A nanobody against Chloroflexus aggregans RuvC

The target was RuvC from Chloroflexus aggregans, an endonuclease that resolves Holliday junctions in DNA. The site lay across two helices, their adjoining loops and the edge of a strand, with the C-terminal tail nearby.

Target sequence: MRALGIDPGTATMGWGVVERDGGVLRLVDVGALTTPAGMPQPERLLQLYNGLRAIIERLQPDTAAVEELFFGKNVNTALTVGQARGVALLALAQAGIPVYEYKPTAVKQAVAGYGGADKRQMQEMVRLTLGLATVPRPDDAADALAIAICHAYTAPTLQRFGVS

Starting nanobody: EVQLVESGGGLVQPGGSLRLSCAASGFTLGSYGMSWVRQAPGKGLEWIGRIFPLGSTKYNPSLKSLVTISRDNSKNTLYLQMNSLRAEDTATYYCARGSTRILKSPDLRSAFDYWGQGTTVTVSS

This is the structural model for those sequences.
């Protein structure tokens, strides 16, 4: 079962893909989609959309996850994050893969074992869980992997189910 | 209204081949990820494979050598080619469009919003 995690943002959209086989979790690929600050917002969103579509086609995830949107930032930041998140949801909906949403505390609980983990603790647990020599970069990519790990532990595989 | 209608099922001998069709209406098939799913008698649902919007395909590893998914966007139709059929491939075959909802409960049926009525394939000598 291959899970895609997304950490949305207009300037940087983190993404991470992990594979769960049996009980073993491994990194498939990780990265960030970036757009220039001087680019008009509609074109930035188009680049994010096209980039994420290409990643989905290449890596062929079975399922995806996003973090719940949290209000607490200024209005401009909340709007631009929300726009990037909408683009990601659009690409995922078109891909026809099931999408799940997690609270930030649920991600922390799944990855670090408690909901109060700080960023450094989260990044180290991502590294250890995936057997990596170094913490993934940029931070947005590591955050996306944390979401993917949470999802891989929480969601079932798209396997044969007993239905009658 | 979104509809999916499978056809092409029937009786086939072991070792034979069959192509199933899924006619889509109410949406542009080529813009969405589409799957084939099957259910053998008395068994649960089994995912066969998916075609992504940009045309790449992914298959259930246990079926990969036996099946090929394709589409004809000008006819708004999805296809499943099956080769070297065995008695264990006897099932009802469905095409399905992936869910556009954010899901809470993990099961294969809830992963898809729209299903066809299915077409039955019987592999028997």
């Amino acid at each position: 079962m291959r899970a895609l995690g997304i950490d949305p943002g207009t300037a940087t959209m983190g993404w991470g893909v992990v594979e769960r086989d049996g009980g073993v979790l491994r990194l498939v690929d990780v990265g960030a989609l970036t757009t220039p600050a001087g680019m008009p917002q509609p074109e930035r969103l188009l680049q994010l959309y096209n980039g994420l579509r290409a990643i989905i086609e290449r890596l062929q995830p079975d399922t995806a996850a996003v973090e719940e949107l949290f209000f607490g930032k200024n209005v401009n930041t909340a709007l631009t994050v929300g726009q990037a998140r909408g683009v990601a949801l659009l690409a995922l909906a078109q891909a026809g893969i099931p999408v799940y949403e997690y609270k930030p505390t649920a991600v922390k609980q799944a990855v670090a074992g408690y909901g109060g983990a700080d960023k450094r603790q989260m990044q180290e647990m991502v590294r250890l869980t995936l057997g990596l020599a170094t913490v993934p970069r940029p931070d947005d990519a590591a955050d996306a992997l944390a979401i993917a790990i949470c999802h891989a532990y929480t969601a079932p595989t798209l396997q044969r189910f007993g239905v009658s | 209204e979104v509809q999916l209608v499978e056809s092409g099922g029937g009786l086939v001998q072991p070792g034979g081949s069959l192509r199933l069709s899924c006619a889509a209406s109410g949406f542009t098939l080529g813009s969405y990820g589409m799957s084939w799913v099957r259910q053998a008698p008395g068994k649960g649902l089994e995912w066969i494979g998916r075609i992504f919007p940009l045309g790449s395909t992914k298959y259930n590893p246990s079926l990969k050598s036996l099946v090929t998914i394709s589409r004809d966007n000008s006819k708004n139709t999805l296809y499943l080619q099956m080769n070297s059929l065995r008695a264990e491939d006897t099932a009802t075959y469905y095409c399905a469009r992936g869910s556009t909802r954010i899901l809470k409960s993990p099961d294969l049926r809830s992963a898809f919003d729209y299903w066809g009525q299915g077409t039955t394939v019987t592999v028997s000598s």

All structures and changes in binding described here came from computation, not experiment. Numbering runs sequentially along each chain rather than by an antibody scheme.

In the starting model, the nanobody's CDR2 lay against the target from Arg53 to Asp62, while Gly33 in CDR1 made a main-chain hydrogen bond with target Gln94. CDR3 ran alongside target Pro98 to Glu101, its Leu103 pairing backbones with target Val99. This design was the first reference, the running best on which mutations were made and judged.

1. The first round changed Tyr32 to Thr in CDR1, and predicted binding was essentially unchanged. The tyrosine had only grazed target Ala93 and Gln94, and threonine still grazed Gln94, suggesting that the ring contributed little. The reference kept tyrosine.

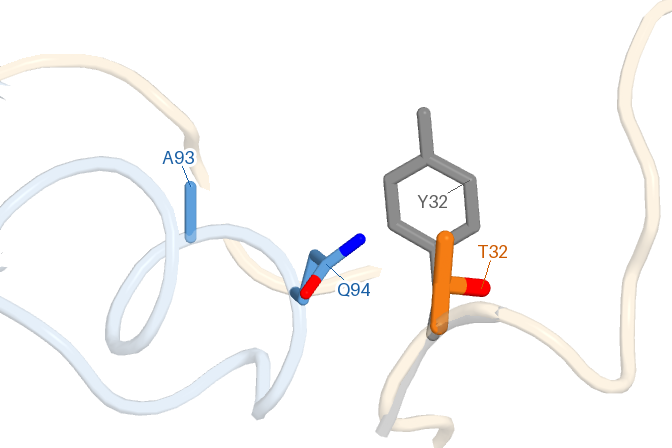
Tyr32 to Thr beside target Ala93 and Gln94, with the old side chain gray, the new one orange and target residues blue. Throughout, dashed lines are the polar contacts of just the one model drawn; some don't hold up in repeat predictions, and the text doesn't count them.

2. Two CDR3 mutations, Ser99 to Thr and Ser110 to Gly, together strengthened predicted binding. Where Ser99 had brushed target Ile97, Thr99 rested against target Pro98, which binder Ala111 stopped packing against. Position 110 had no lasting contact before or after. Threonine's extra methyl may have suited the nonpolar proline ring, and glycine may have eased the loop's conformation, but their effects were not separated. Both entered the reference.

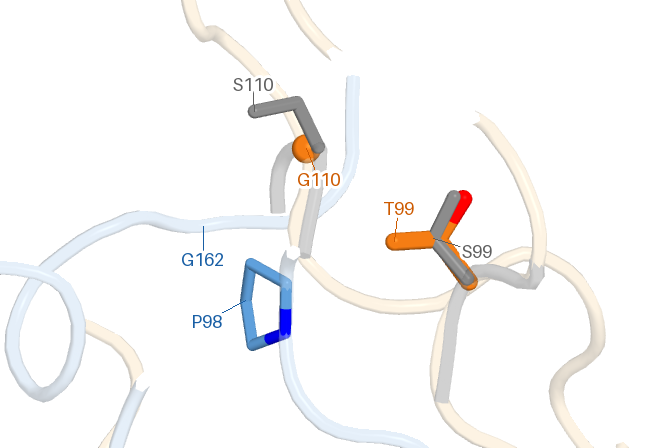
Ser99 to Thr and Ser110 to Gly, with target Pro98 and Gly162.

3. Pairing Lys58 to Ser in CDR2 with Leu108 to Pro in CDR3 gave weaker predicted binding. The lysine had lain along target Gln60, hydrogen-bonded to its backbone and formed a salt bridge with target Asp62; the short, neutral serine managed only a hydrogen bond to Asp62. Proline gave up the leucine's contacts with target Pro156, Leu158 and Phe161. The nanobody also shifted, gaining framework contacts with the tail while its Gly33, Arg50 and Phe52 lost contacts at the main site. This round alone could not assign the loss to either mutation, and the pair was dropped.

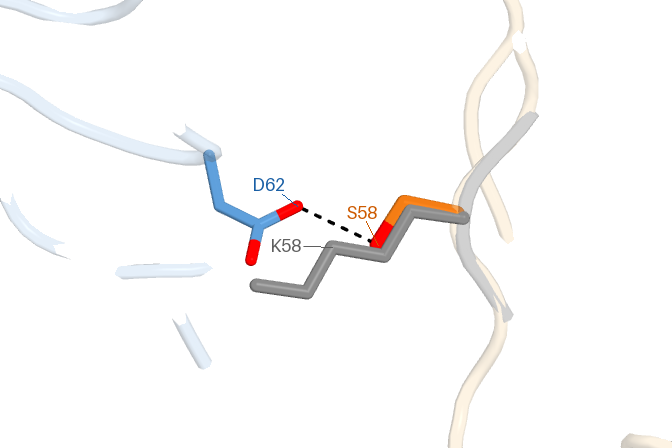
Lys58 to Ser near target Asp62, with the old binder overlaid on the new pose.

4. Ser105 to Lys in CDR3 made little difference to predicted binding. Both side chains merely skimmed target Tyr100, and the added charge found no acidic partner. Some contacts were exchanged elsewhere, but the reference stood.

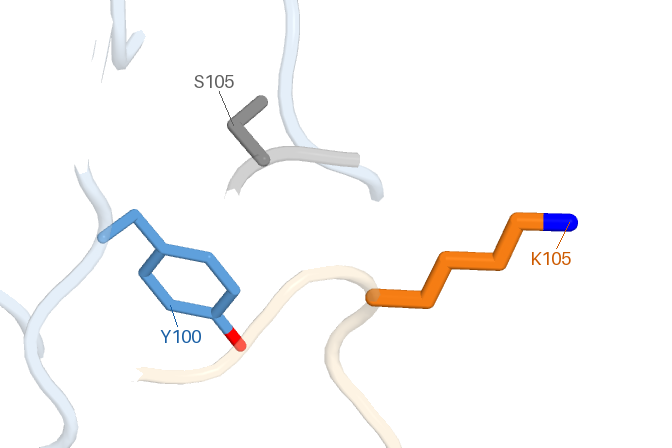
Ser105 to Lys near target Tyr100, with the old binder overlaid on the new pose.

5. With Lys104 to Arg, also in CDR3, predicted binding stayed about level. Lysine had formed salt bridges with target Glu68 and Glu101, whereas arginine only brushed target Tyr100. The bridges may have been worth little, as is common on solvent-exposed surfaces, or a new one between binder Glu46 and target Arg160 may have compensated. Lysine was retained.

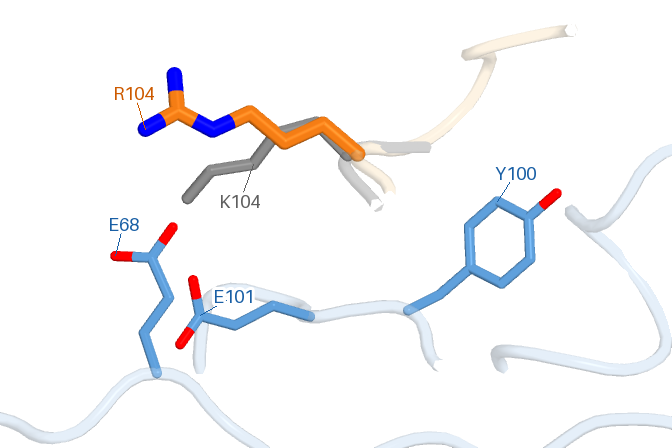
Lys104 to Arg, with target Glu68, Tyr100 and Glu101.

6. This round combined Pro53 to Tyr in CDR2 with Arg109 to Leu in CDR3, leaving predicted binding much as it was. Tyrosine kept the proline's packing against target Gln94 and Ala95, and added both packing and a backbone hydrogen bond at target Arg53. Leucine reached target Arg160, where the binder's arginine had had no steady partner. However, binder Phe52, Leu54 and Thr99 each lost some packing, which may have offset the gains. Neither mutation was kept.

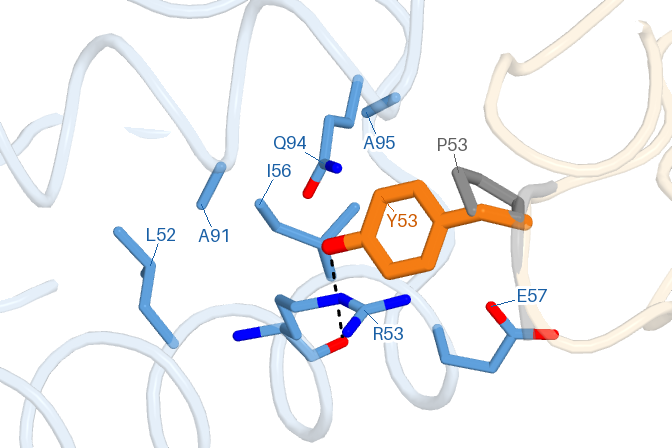
Pro53 to Tyr among target residues including Arg53, Glu57, Gln94 and Ala95.

7. Tyr32 to Phe in CDR1 was neutral for predicted binding. The ring made the same glancing contacts with target Ala93 and Gln94 without its hydroxyl. Together with round 1, this suggested that neither hydroxyl nor ring mattered much here. The reference did not change.

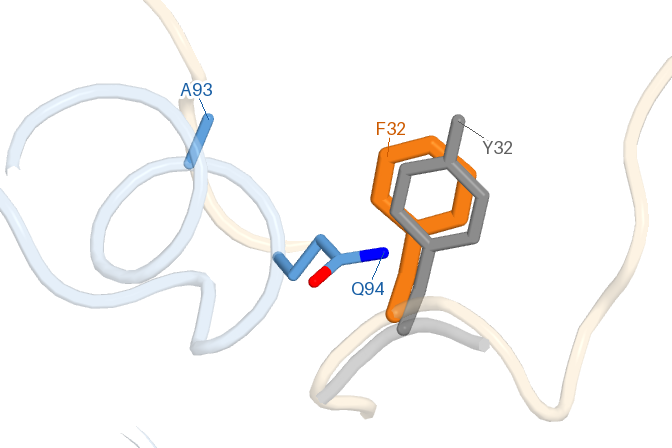
Tyr32 to Phe beside target Ala93 and Gln94.

8. After Ser31 to Glu in CDR1 and Phe112 to Met in CDR3, predicted binding was probably weaker. Local contacts did not explain it: position 31 still only grazed target Gln94, and position 112 had no consistent contact in either form. Elsewhere, binder Thr100 lost its packing against target Ala93, and binder Leu103 a main-chain hydrogen bond to target Glu101, so CDR3 may have been disturbed indirectly. Both mutations were set aside.

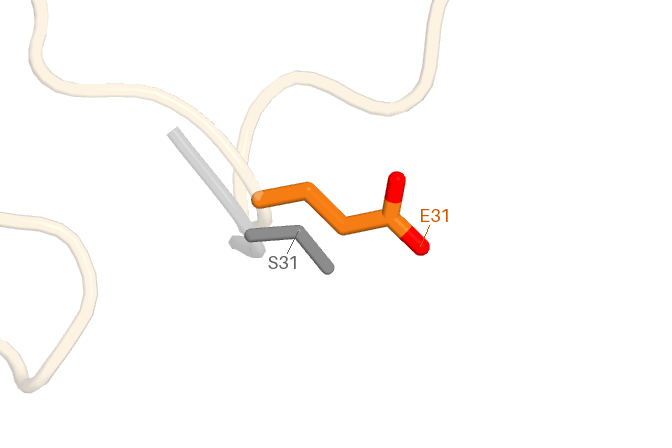
Ser31 to Glu, with no target residue near enough to draw.

9. Lys58 to Leu in CDR2, together with Arg101 to Leu in CDR3, made predicted binding far weaker. The model no longer placed the nanobody reliably, so no new contacts could be read. Arg101 had only brushed target Val99, whereas Lys58 had made polar interactions with target Gln60 and Asp62 that a leucine side chain cannot supply. Losing the lysine was thus the likelier cause, though the arginine may also have mattered. The reference kept both.

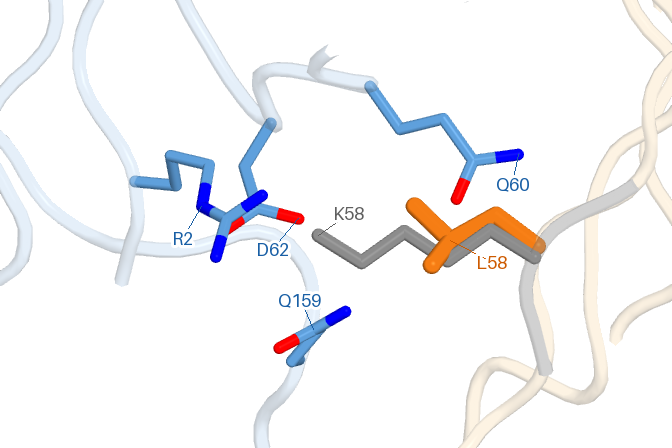
Lys58 to Leu, with target Arg2, Gln60, Asp62 and Gln159.

10. Made alone, Leu108 to Pro in CDR3 gave stronger predicted binding and joined the reference. The contacts did not account for this, since leucine had packed against target Pro156, Leu158 and Phe161 and proline had no steady partner. Proline restricts the backbone and may have favored a useful loop shape. Because round 3 had started from the same reference, its loss now pointed to Lys58 to Ser, at least in the presence of this proline.

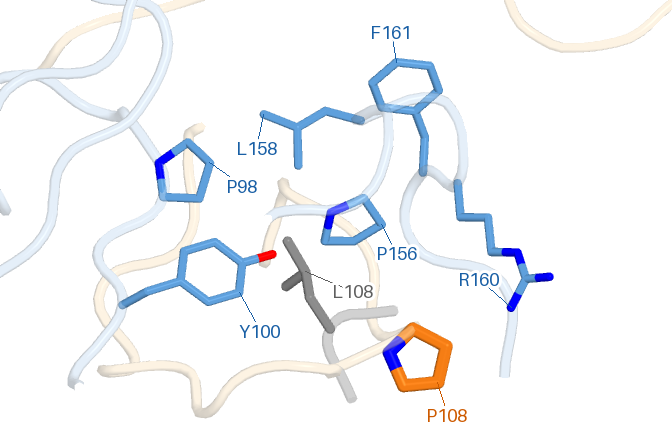
Leu108 to Pro, with target residues including Pro156, Leu158 and Phe161.

11. Ala111 to Gly in CDR3 had no appreciable effect on predicted binding. Alanine had lightly touched target Pro98, and glycine was similarly peripheral to target Gly96 and Pro98, so the methyl seemed dispensable. New framework hydrogen bonds to the tail accompanied lost CDR3 interactions with target Glu68 and Glu101. Alanine stayed.

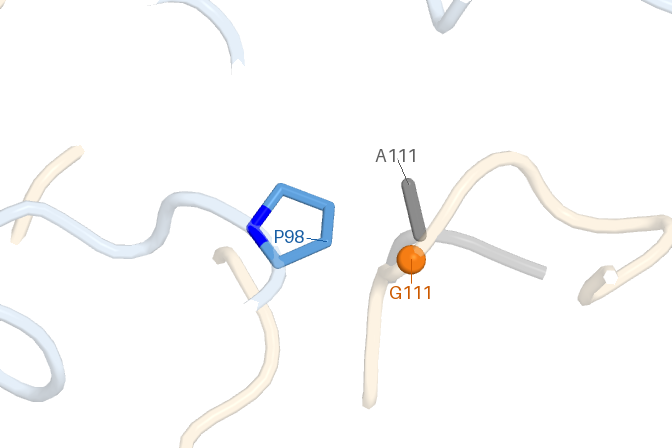
Ala111 to Gly beside target Pro98.

12. Changing Pro53 to Val in CDR2 left predicted binding comparable to the reference. Valine still packed against target Gln94 but no longer against Ala95, and its backbone hydrogen-bonded to target Glu57. As in round 6, the position appeared to tolerate another side chain without benefiting, and proline remained.

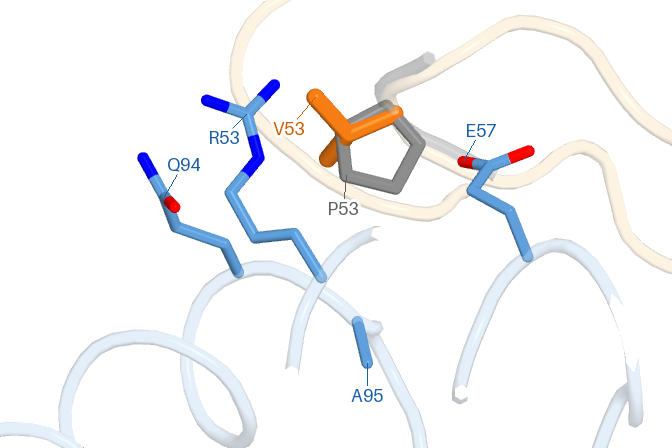
Pro53 to Val, with target Arg53, Glu57, Gln94 and Ala95.

13. With Thr57 to Ile in CDR2, predicted binding grew stronger. Both residues hydrogen-bonded to target Gln60 through their backbone, and binder Lys104 lost its salt bridge to target Glu68, so the contacts offered no explanation. Isoleucine is β-branched like threonine but more hydrophobic, and might have steadied this stretch of CDR2. It was carried into the reference.

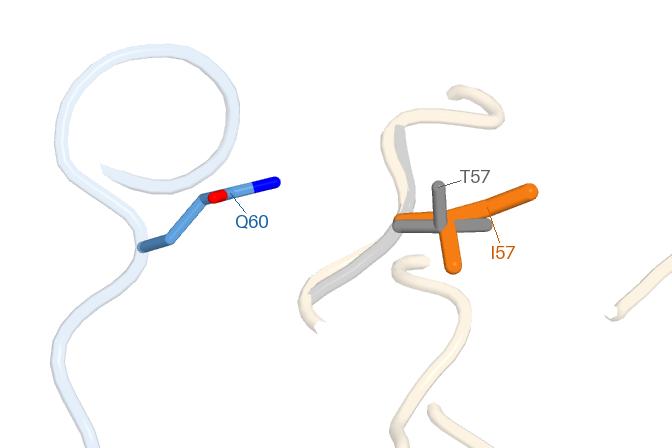
Thr57 to Ile beside target Gln60.

14. Ser31 to Leu in CDR1 and Lys104 to Arg in CDR3 brought no clear change in predicted binding. Leucine, like serine, scarcely reached target Gln94. Arginine turned the lysine's loose contacts into salt bridges with target Glu68 and Glu101, also packing against the latter. Since losing these bridges in round 5 had been equally uneventful, they probably contributed little. Neither mutation was adopted.

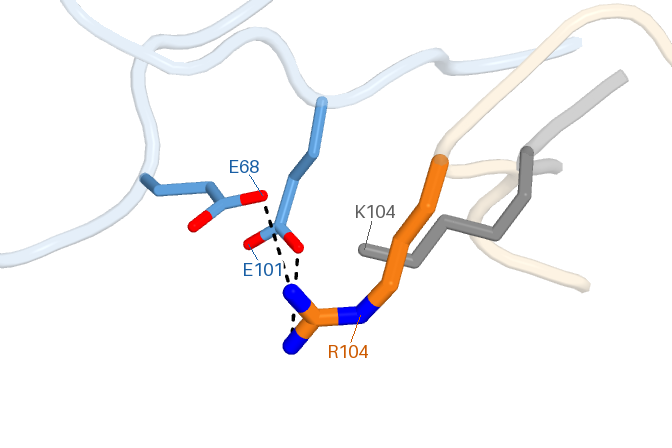
Lys104 to Arg, with target Glu68 and Glu101.

The best design was that of round 13, carrying Thr57 to Ile, Ser99 to Thr, Leu108 to Pro and Ser110 to Gly. Its predicted binding was far stronger than at the start, and its interface was modelled with moderate confidence.

Final nanobody: EVQLVESGGGLVQPGGSLRLSCAASGFTLGSYGMSWVRQAPGKGLEWIGRIFPLGSIKYNPSLKSLVTISRDNSKNTLYLQMNSLRAEDTATYYCARGTTRILKSPDPRGAFDYWGQGTTVTVSS

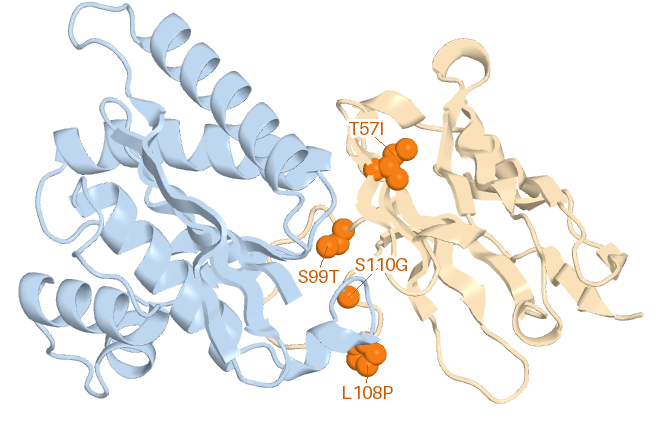
The final complex, with the target pale blue, the binder pale orange and side chains that differ from the start as orange spheres.

Against this target, the predictions favored a CDR2 that combined nonpolar packing with polar anchors. Binder Phe52 and Leu54 covered the target helix around Glu57, the backbone from 54 to 57 hydrogen-bonded to target Glu57 and Gln60, and a long, positive side chain at 58 reached target Asp62. Isoleucine was preferred to threonine at binder position 57.

In CDR3, the favored design had Leu103 paired with the target strand, hydrophobic Ile102 against target Leu89, Thr99 against target Pro98 in combination with Gly110, and proline at 108. In the final model that proline joined other nonpolar binder residues, including Leu45, Trp47, Phe112 and Trp115, around target Phe161, though the tail's contacts varied too much to trust in detail.

The predictions gave no reward for the substitutions tried at binder positions 31, 32, 53, 104, 105, 109 and 111, even where they added contacts. They argued tentatively against combining Glu31 with Met112, and most clearly against designs that traded Lys58 for a short or nonpolar side chain.